Interviewer: What surface does the binder cover?

Designer: A mostly helical face of a histidine kinase from Hyphomicrobiales, where a hydrophobic patch lies among serines, a glutamine and charged side chains. The binder is a nanobody.

Interviewer: Here is the target, possibly one domain of the protein: MAQQASMAFASPGGEKSKPSRKRPIDLVHLTRETYGNRALETEILSLFSRQTCGIVDRLLHANTDERVRLAKSLKGSARAVGAFRVAEMAEAIEQAPSDSRKIRDMEPVIDDVRDYIAAITR

And here is the starting nanobody: QVQLQESGGGLVQPGGSLRLSCAASGFLLRLFPMSWVRQAPGEGREWVSSIDPGDDTTYYADSVKGRFTIARDNVKNTLYLLMDSLKSDDTAVYYCARSFIPDDYDSWGQGTQVTVSS

Structure prediction before any mutation:
Amino acid sequence: MAQQASMAFASPGGEKSKPSRKRPIDLVHLTRETYGNRALETEILSLFSRQTCGIVDRLLHANTDERVRLAKSLKGSARAVGAFRVAEMAEAIEQAPSDSRKIRDMEPVIDDVRDYIAAITR
Amino acid sequence: QVQLQESGGGLVQPGGSLRLSCAASGFLLRLFPMSWVRQAPGEGREWVSSIDPGDDTTYYADSVKGRFTIARDNVKNTLYLLMDSLKSDDTAVYYCARSFIPDDYDSWGQGTQVTVSS
Repeated sequence: MAQQASMAFASPGGEKSKPSRKRPIDLVHLTRETYGNRALETEILSLFSRQTCGIVDRLLHANTDERVRLAKSLKGSARAVGAFRVAEMAEAIEQAPSDSRKIRDMEPVIDDVRDYIAAITR
Repeated sequence: QVQLQESGGGLVQPGGSLRLSCAASGFLLRLFPMSWVRQAPGEGREWVSSIDPGDDTTYYADSVKGRFTIARDNVKNTLYLLMDSLKSDDTAVYYCARSFIPDDYDSWGQGTQVTVSS
């Protein structure tokens, strides 16, 4: 009801109500979504890291229709795991799929997420 | 320990309907993109439909738009594919699959056969 007006929190895709910028993954979000199931959290993080390996190259080689499909899927997956910066960038690619610079700009952000996941799942 | 079990396939006449189910265990469906993928005899695998985690945005291959509906029951942890207006070209083994990225699936079910013939 009142939540329909986005009053409780800003939409992802900007600098408005900031998730923690020093962490590539919002672990509070992930813990909430998994009801504290640590094994599930670890599996989700590991799978996200594995399946996003090479996503920038895949996007760059895709036509614009496939870029939209990939970006939409990446956006949803990134939001589920709490990688909100990745989700923002995926949304920008979805909205401008011919802009290869946006795709390349995502690479260091993906790398940071993957490095972070590796550090916390050892 | 991730397991996916498809069911609900069968023999149906053109124009008929079927509901496929995919029971998931070992993970929460609502947190993963889930897909239906089919494989017709002698063909490669063809993506059919996907549903995003969280907001349940749905996607369909052009060949099934308007005829198929993907849905998810988070209480039963079950994915569905509702198939209407079936055609002979829909004959295939249907799999449900988990992934974060389309076409990069890490878990599959055993499949359920759908046969559309008069």

How are mutations judged?

Designer: Both the structures and the changes in binding are computed by a model, not measured. Each variant is made from and compared with the template, the best design so far. Numbering runs sequentially along each chain, without an antibody scheme, and residues are the binder's unless I assign them to the target.

Interviewer: What happens with leucine 29 to valine and proline 33 to aspartate?

Designer: Both sit in CDR1, where Leu29 has no stable contact and Pro33 rests on target Ser77. Computed binding goes up sharply, and the variant becomes the template. Val29 stays out of contact, while Asp33 hydrogen bonds to target Ser73. That bond may help, though neither mutation is tested alone.

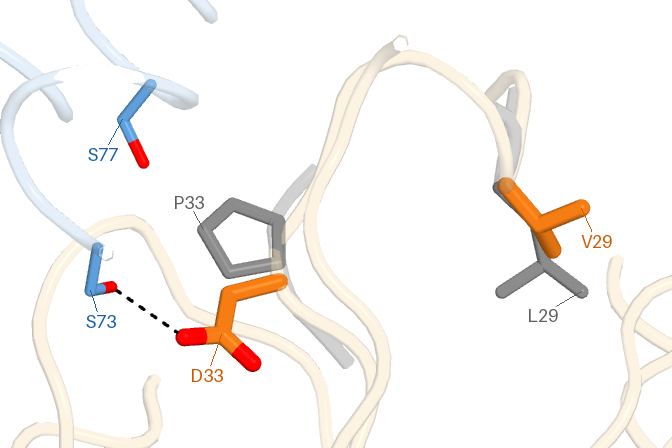
Proline 33 to aspartate and leucine 29 to valine, with old side chains gray, new ones orange, and target Ser73 and Ser77 blue. These views use one predicted model apiece and draw its polar contacts as dashes; some don't hold up in repeat predictions, and the text doesn't count them.

Interviewer: And proline 102 to isoleucine?

Designer: This CDR3 proline lies against target Arg69, Leu70 and Ser73, its backbone bonded to target Arg58. Computed binding goes up, so Ile102 joins the template. It keeps those contacts and adds a backbone hydrogen bond to target Ser73, plausibly through the amide hydrogen that proline lacks. Asp33 and Phe100 lose their bonds to that serine, while Asp52 gains a salt bridge with target Lys72.

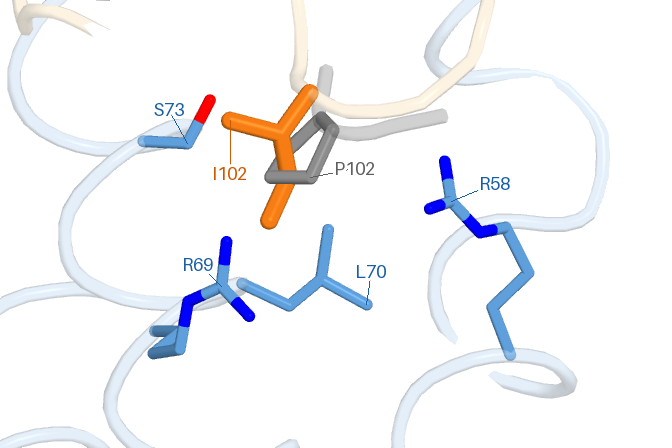
Proline 102 to isoleucine, with target Arg58, Arg69, Leu70 and Ser73.

Interviewer: What about leucine 28 to isoleucine with leucine 31 to glycine?

Designer: In CDR1, Leu28 touches target Tyr35 and Leu40, and Leu31 touches target Glu33. The pair sends computed binding down. Neither replacement holds a contact, the binder shifts, and Arg30 loses its bonds to target Glu33. The leucines may together brace this loop.

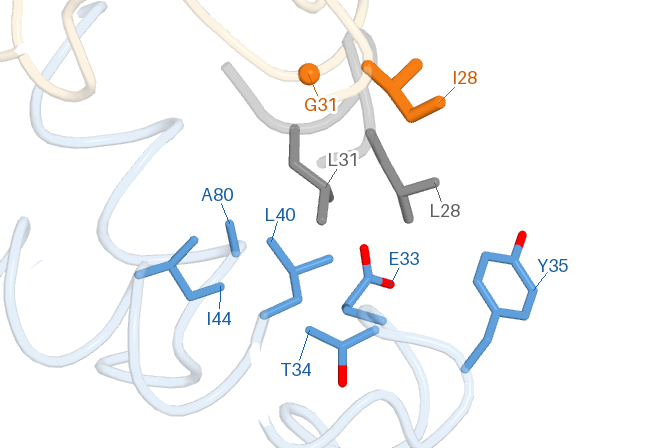
Leucine 28 to isoleucine and leucine 31 to glycine, with target Glu33, Tyr35 and Leu40.

Interviewer: Leucine 31 to phenylalanine with aspartate 52 to tryptophan?

Designer: Leu31 leans on target Glu33, and Asp52 in CDR2 pairs with target Lys72. Computed binding goes down steeply. Phe31 also reaches target Thr34, Ile44 and Ala80, and Trp52 bonds to target Ser73, but Asp52's salt bridge disappears, as does Asp55's to the same lysine. Lost charge pairing or excess bulk could be responsible.

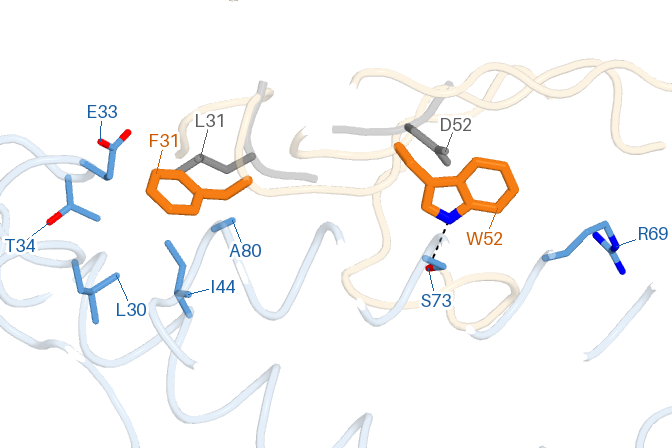
Leucine 31 to phenylalanine and aspartate 52 to tryptophan, with target Glu33, Ile44 and Ser73.

Interviewer: How do arginine 30 to glutamine and phenylalanine 100 to glutamine fare?

Designer: Arg30 forms a salt bridge with target Glu33 and bonds to its backbone. Phe100, in CDR3, covers target Ile44, Leu47, Phe48, Ser77 and Ala80. Computed binding goes far down. The model cannot place the binder reliably, so a poor match between glutamine and that hydrophobic patch is only a guess.

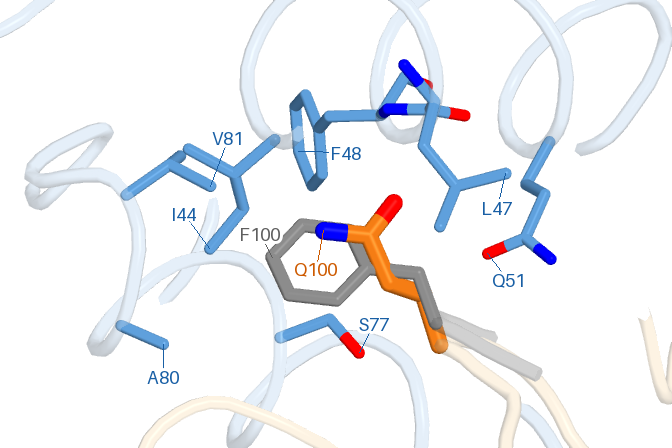
Phenylalanine 100 to glutamine, with target Ile44, Leu47 and Phe48.

Interviewer: Phenylalanine 32 to arginine?

Designer: This CDR1 ring sits on target Ile44 and Leu47. With arginine, computed binding goes down a long way. Arg32 retains only target Leu47, and Phe100 also loses target Ile44. A charge probably suits this oily surface poorly.

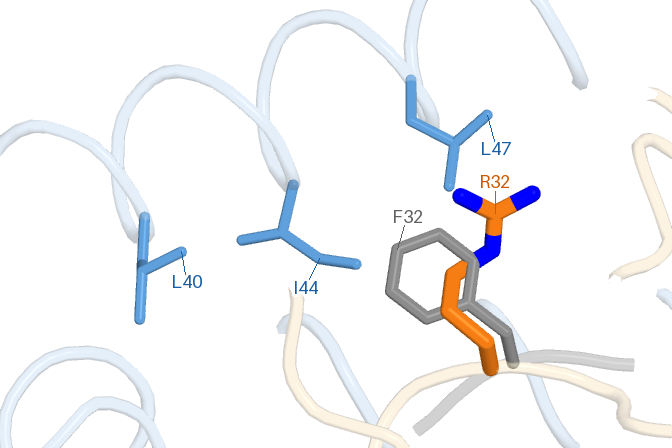
Phenylalanine 32 to arginine, with target Leu40, Ile44 and Leu47.

Interviewer: What of arginine 30 to isoleucine with phenylalanine 100 to lysine?

Designer: Arg30 holds target Glu33, and Phe100 covers the hydrophobic patch. Computed binding goes down heavily, and no dependable arrangement emerges. Removing a salt bridge and bringing a charge to the patch could each cost something.

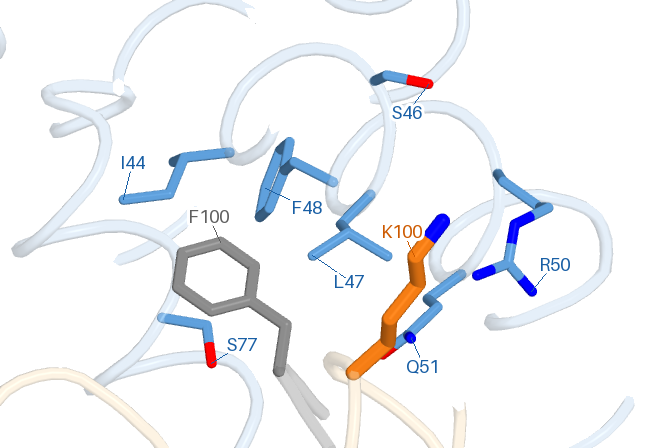
Phenylalanine 100 to lysine, overlaid on the template's pose, with target Ile44, Leu47 and Phe48.

Interviewer: Phenylalanine 27 to isoleucine with leucine 31 to arginine?

Designer: Phe27 in CDR1 only grazes target Leu40, while Leu31 meets target Glu33. Computed binding goes down sharply. Ile27 settles on that leucine and Arg31 pairs with that glutamate, but Leu28, Arg30 and Phe32 all lose contacts. The new interactions seem to come at their neighbours' expense.

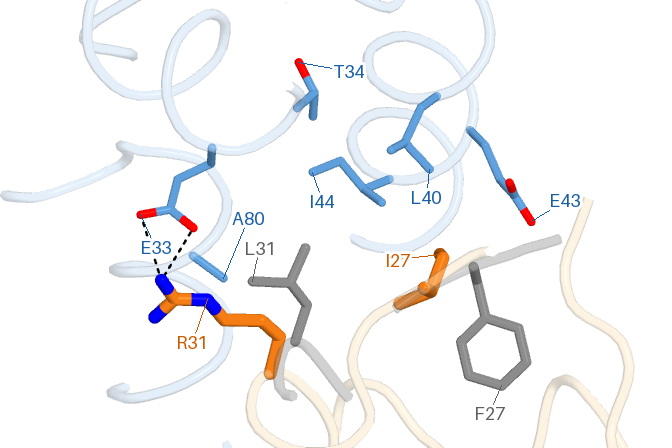
Leucine 31 to arginine and phenylalanine 27 to isoleucine, with target Glu33 and Leu40.

Interviewer: And leucine 31 to methionine alone?

Designer: Leucine's steady partner is target Glu33. Computed binding goes down, although methionine keeps that contact and adds target Thr34, Ile44 and Ala80. The contacts do not explain the decline.

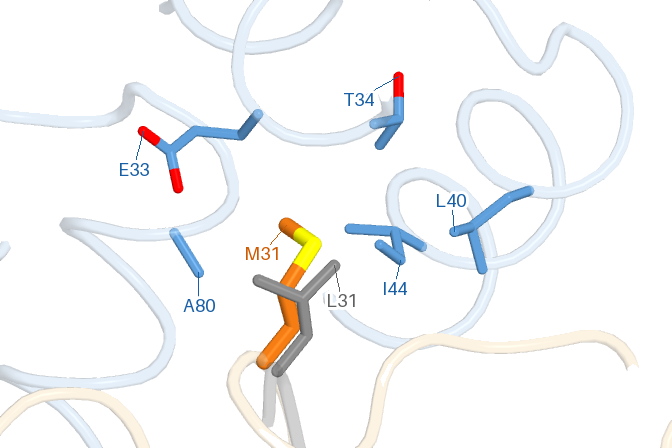
Leucine 31 to methionine, with target Glu33, Thr34, Ile44 and Ala80.

Interviewer: What does isoleucine 101 to tyrosine do?

Designer: Ile101 in CDR3 lies against target Gln51 and bonds to it through the backbone. Tyrosine takes computed binding far down. It still touches the glutamine, but the hydrogen bond is gone, and Phe100 loses target Ala80. Perhaps the larger ring displaces the loop.

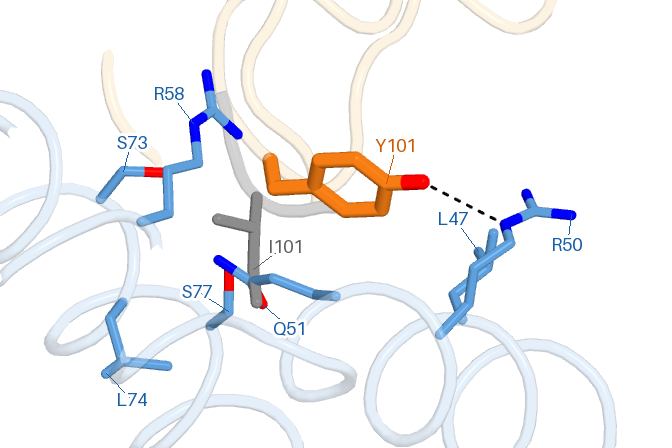
Isoleucine 101 to tyrosine, with target Gln51, Arg58 and Leu74.

Interviewer: Aspartate 104 to serine with aspartate 106 to tyrosine?

Designer: Both CDR3 aspartates hydrogen bond to target Gln51. Asp104 also pairs with target Arg50, while Asp106 touches target Leu47 and lies near the like charge of target Glu43. Computed binding goes down. Ser104 merely touches the glutamine, and Tyr106 has no lasting partner. The lost polar bonds probably outweigh any relief from repulsion.

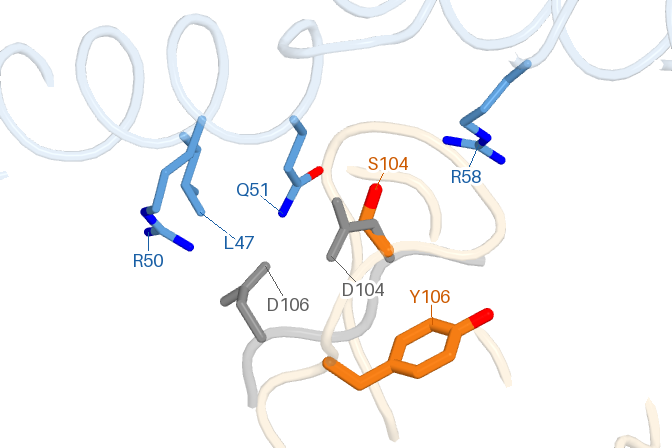
Aspartate 104 to serine and aspartate 106 to tyrosine, with target Leu47, Arg50 and Gln51.

Interviewer: How about leucine 28 to histidine with arginine 98 to lysine?

Designer: Leu28 rests on target Tyr35 and Leu40, and Arg98 in CDR3 forms a salt bridge with target Glu43. Computed binding goes down greatly, leaving the binder's placement uncertain. Histidine's polarity or lysine's shorter reach might matter, but their effects cannot be separated.

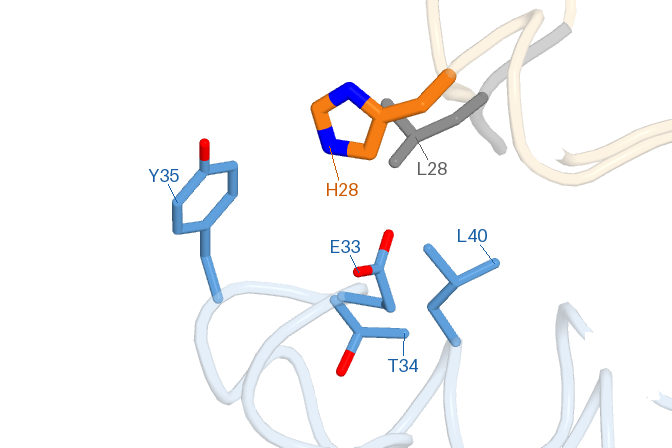
Leucine 28 to histidine, with target Tyr35 and Leu40.

Interviewer: Leucine 31 to serine?

Designer: The template's leucine sits against target Glu33. With serine, computed binding goes down. Ser31 holds no contact, the binder moves, and Leu28 leaves target Tyr35 and Leu40. Since methionine also does worse, leucine's particular shape may be what supports CDR1.

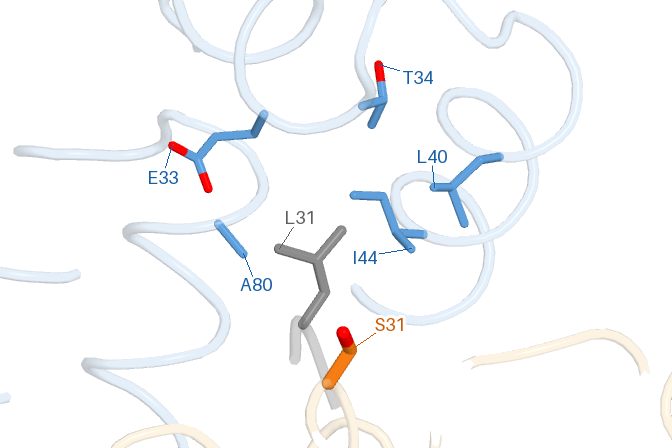
Leucine 31 to serine, with target Glu33, Thr34 and Leu40.

Interviewer: What about arginine 30 to isoleucine by itself?

Designer: Arg30 grips both the side chain and backbone of target Glu33. Computed binding goes down, likely because isoleucine replaces neither bond and finds no other partner. The fall is larger when Lys100 accompanies it, suggesting that the lysine does harm of its own.

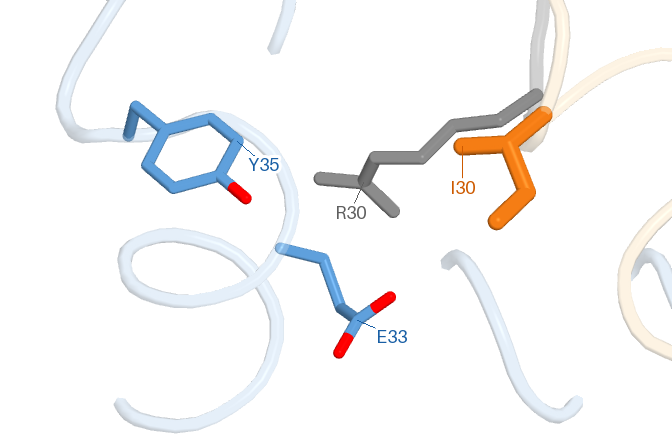
Arginine 30 to isoleucine, with target Glu33 and Tyr35.

Interviewer: Tyrosine 59 to aspartate?

Designer: Tyr59 in CDR2 lies against target Arg69. This mutation brings computed binding down. Despite its opposite charge, Asp59 makes no stable contact with the arginine, perhaps because it is too short.

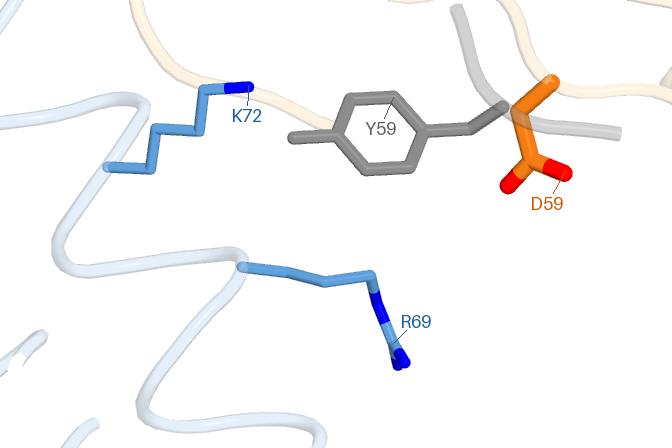
Tyrosine 59 to aspartate, with target Arg69 and Lys72.

Interviewer: And arginine 30 to phenylalanine?

Designer: Again the starting point is arginine paired with target Glu33. Computed binding goes down. Phe30 finds target Tyr35, but that aromatic contact apparently cannot make up for the salt bridge and hydrogen bond.

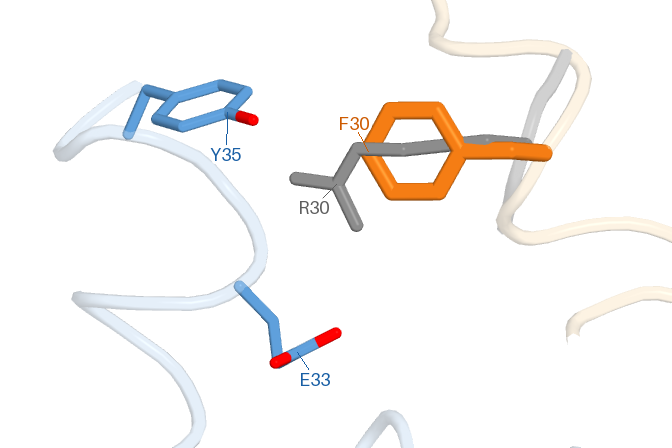
Arginine 30 to phenylalanine, with target Glu33 and Tyr35.

Interviewer: Phenylalanine 100 to tyrosine with isoleucine 101 to tryptophan?

Designer: Phe100 occupies the hydrophobic patch, and both residues bond to target Gln51 through their backbones. Computed binding goes down steeply. There is no trustworthy structure to read, though the enlarged pair may crowd the site.

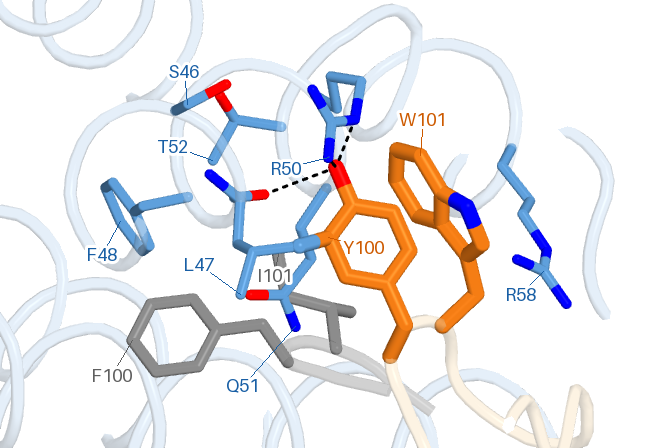
Phenylalanine 100 to tyrosine and isoleucine 101 to tryptophan, with target Leu47, Phe48 and Gln51.

Interviewer: What happens with aspartate 52 to leucine?

Designer: Asp52 has its salt bridge with target Lys72. Computed binding goes up, and Leu52 enters the template. It nestles against target Lys72 and Ser73, Asp33 regains its bond to that serine, and Pro53 returns to target Gly76. Lysine's long hydrocarbon stem may suit leucine, and removing a negative charge near Asp33 could also help.

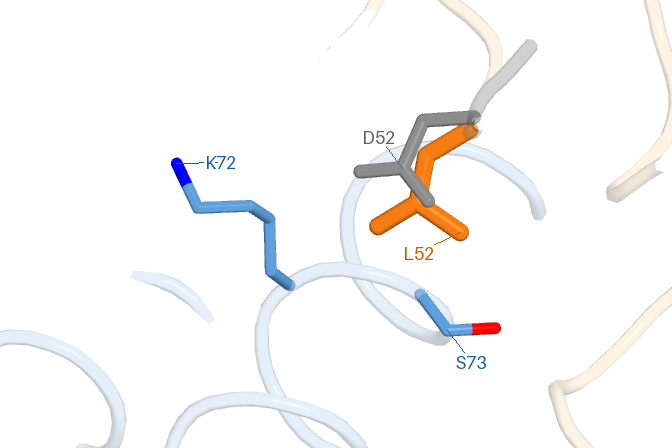
Aspartate 52 to leucine, with target Lys72 and Ser73.

Interviewer: Proline 53 to alanine with phenylalanine 100 to leucine?

Designer: Pro53 in CDR2 touches target Gly76, and Phe100 spans the hydrophobic patch, here including target Val81. Computed binding goes up, and both mutations are kept. Ala53 only brushes the target. Leu100 covers less, but retains target Leu47, Phe48 and Ser77 and the backbone bonds to target Gln51 and Ser77, while Ile101 gains target Leu74. Smaller side chains may let the loops seat better, though neither mutation can be credited alone.

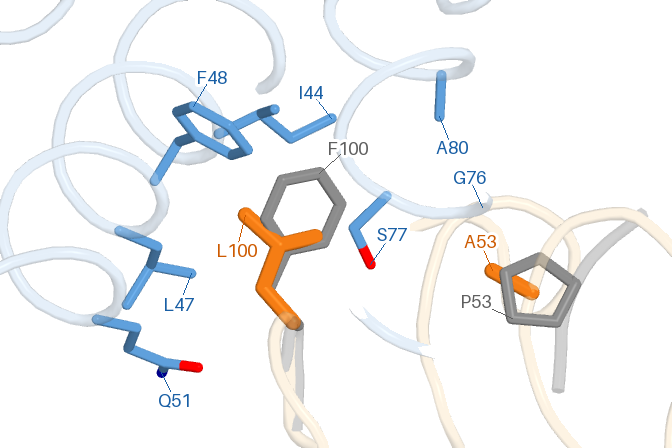
Phenylalanine 100 to leucine and proline 53 to alanine, with target Leu47, Phe48, Gly76 and Ser77.

Interviewer: Which design comes out best overall?

Designer: That variant, which carries Val29, Asp33, Leu52, Ala53, Leu100 and Ile102. Its computed binding is far above the starting nanobody's, and its interface is predicted with confidence.

Its sequence is: QVQLQESGGGLVQPGGSLRLSCAASGFLVRLFDMSWVRQAPGEGREWVSSILAGDDTTYYADSVKGRFTIARDNVKNTLYLLMDSLKSDDTAVYYCARSLIIDDYDSWGQGTQVTVSS

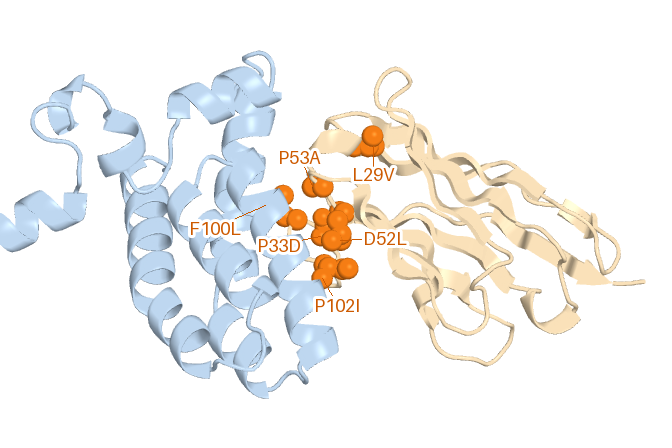
The final complex, with the target pale blue, the binder pale orange and side chains that differ from the start as orange spheres.

Interviewer: So what does this target want from a binder?

Designer: The predictions favor hydrophobic side chains of moderate size in CDR3. Leu100 sits on target Leu47 and Phe48, Ile101 on target Leu74, and Ile102 on target Leu70, while their backbones bond to target Gln51, Arg58, Ser73 and Ser77. In CDR1 they favor Phe32 on target Ile44 and Leu47, leucines at 28 and 31, Arg30 against target Glu33, and Asp33 beside target Ser73. In CDR2, Leu52 and Tyr59 do better than aspartates, even beside positive charges.

Salt bridges also join Asp55 to target Lys72, Arg98 to target Glu43 and Asp103 to target Arg69, although no variant isolates their worth. The predictions argue against positive charge on the hydrophobic patch, large rings at 101, swapping out Arg30 or Leu31, and replacing Asp104 and Asp106 together. They favor side chains that fit while preserving their neighbours' bonds over ones that simply touch more of the target.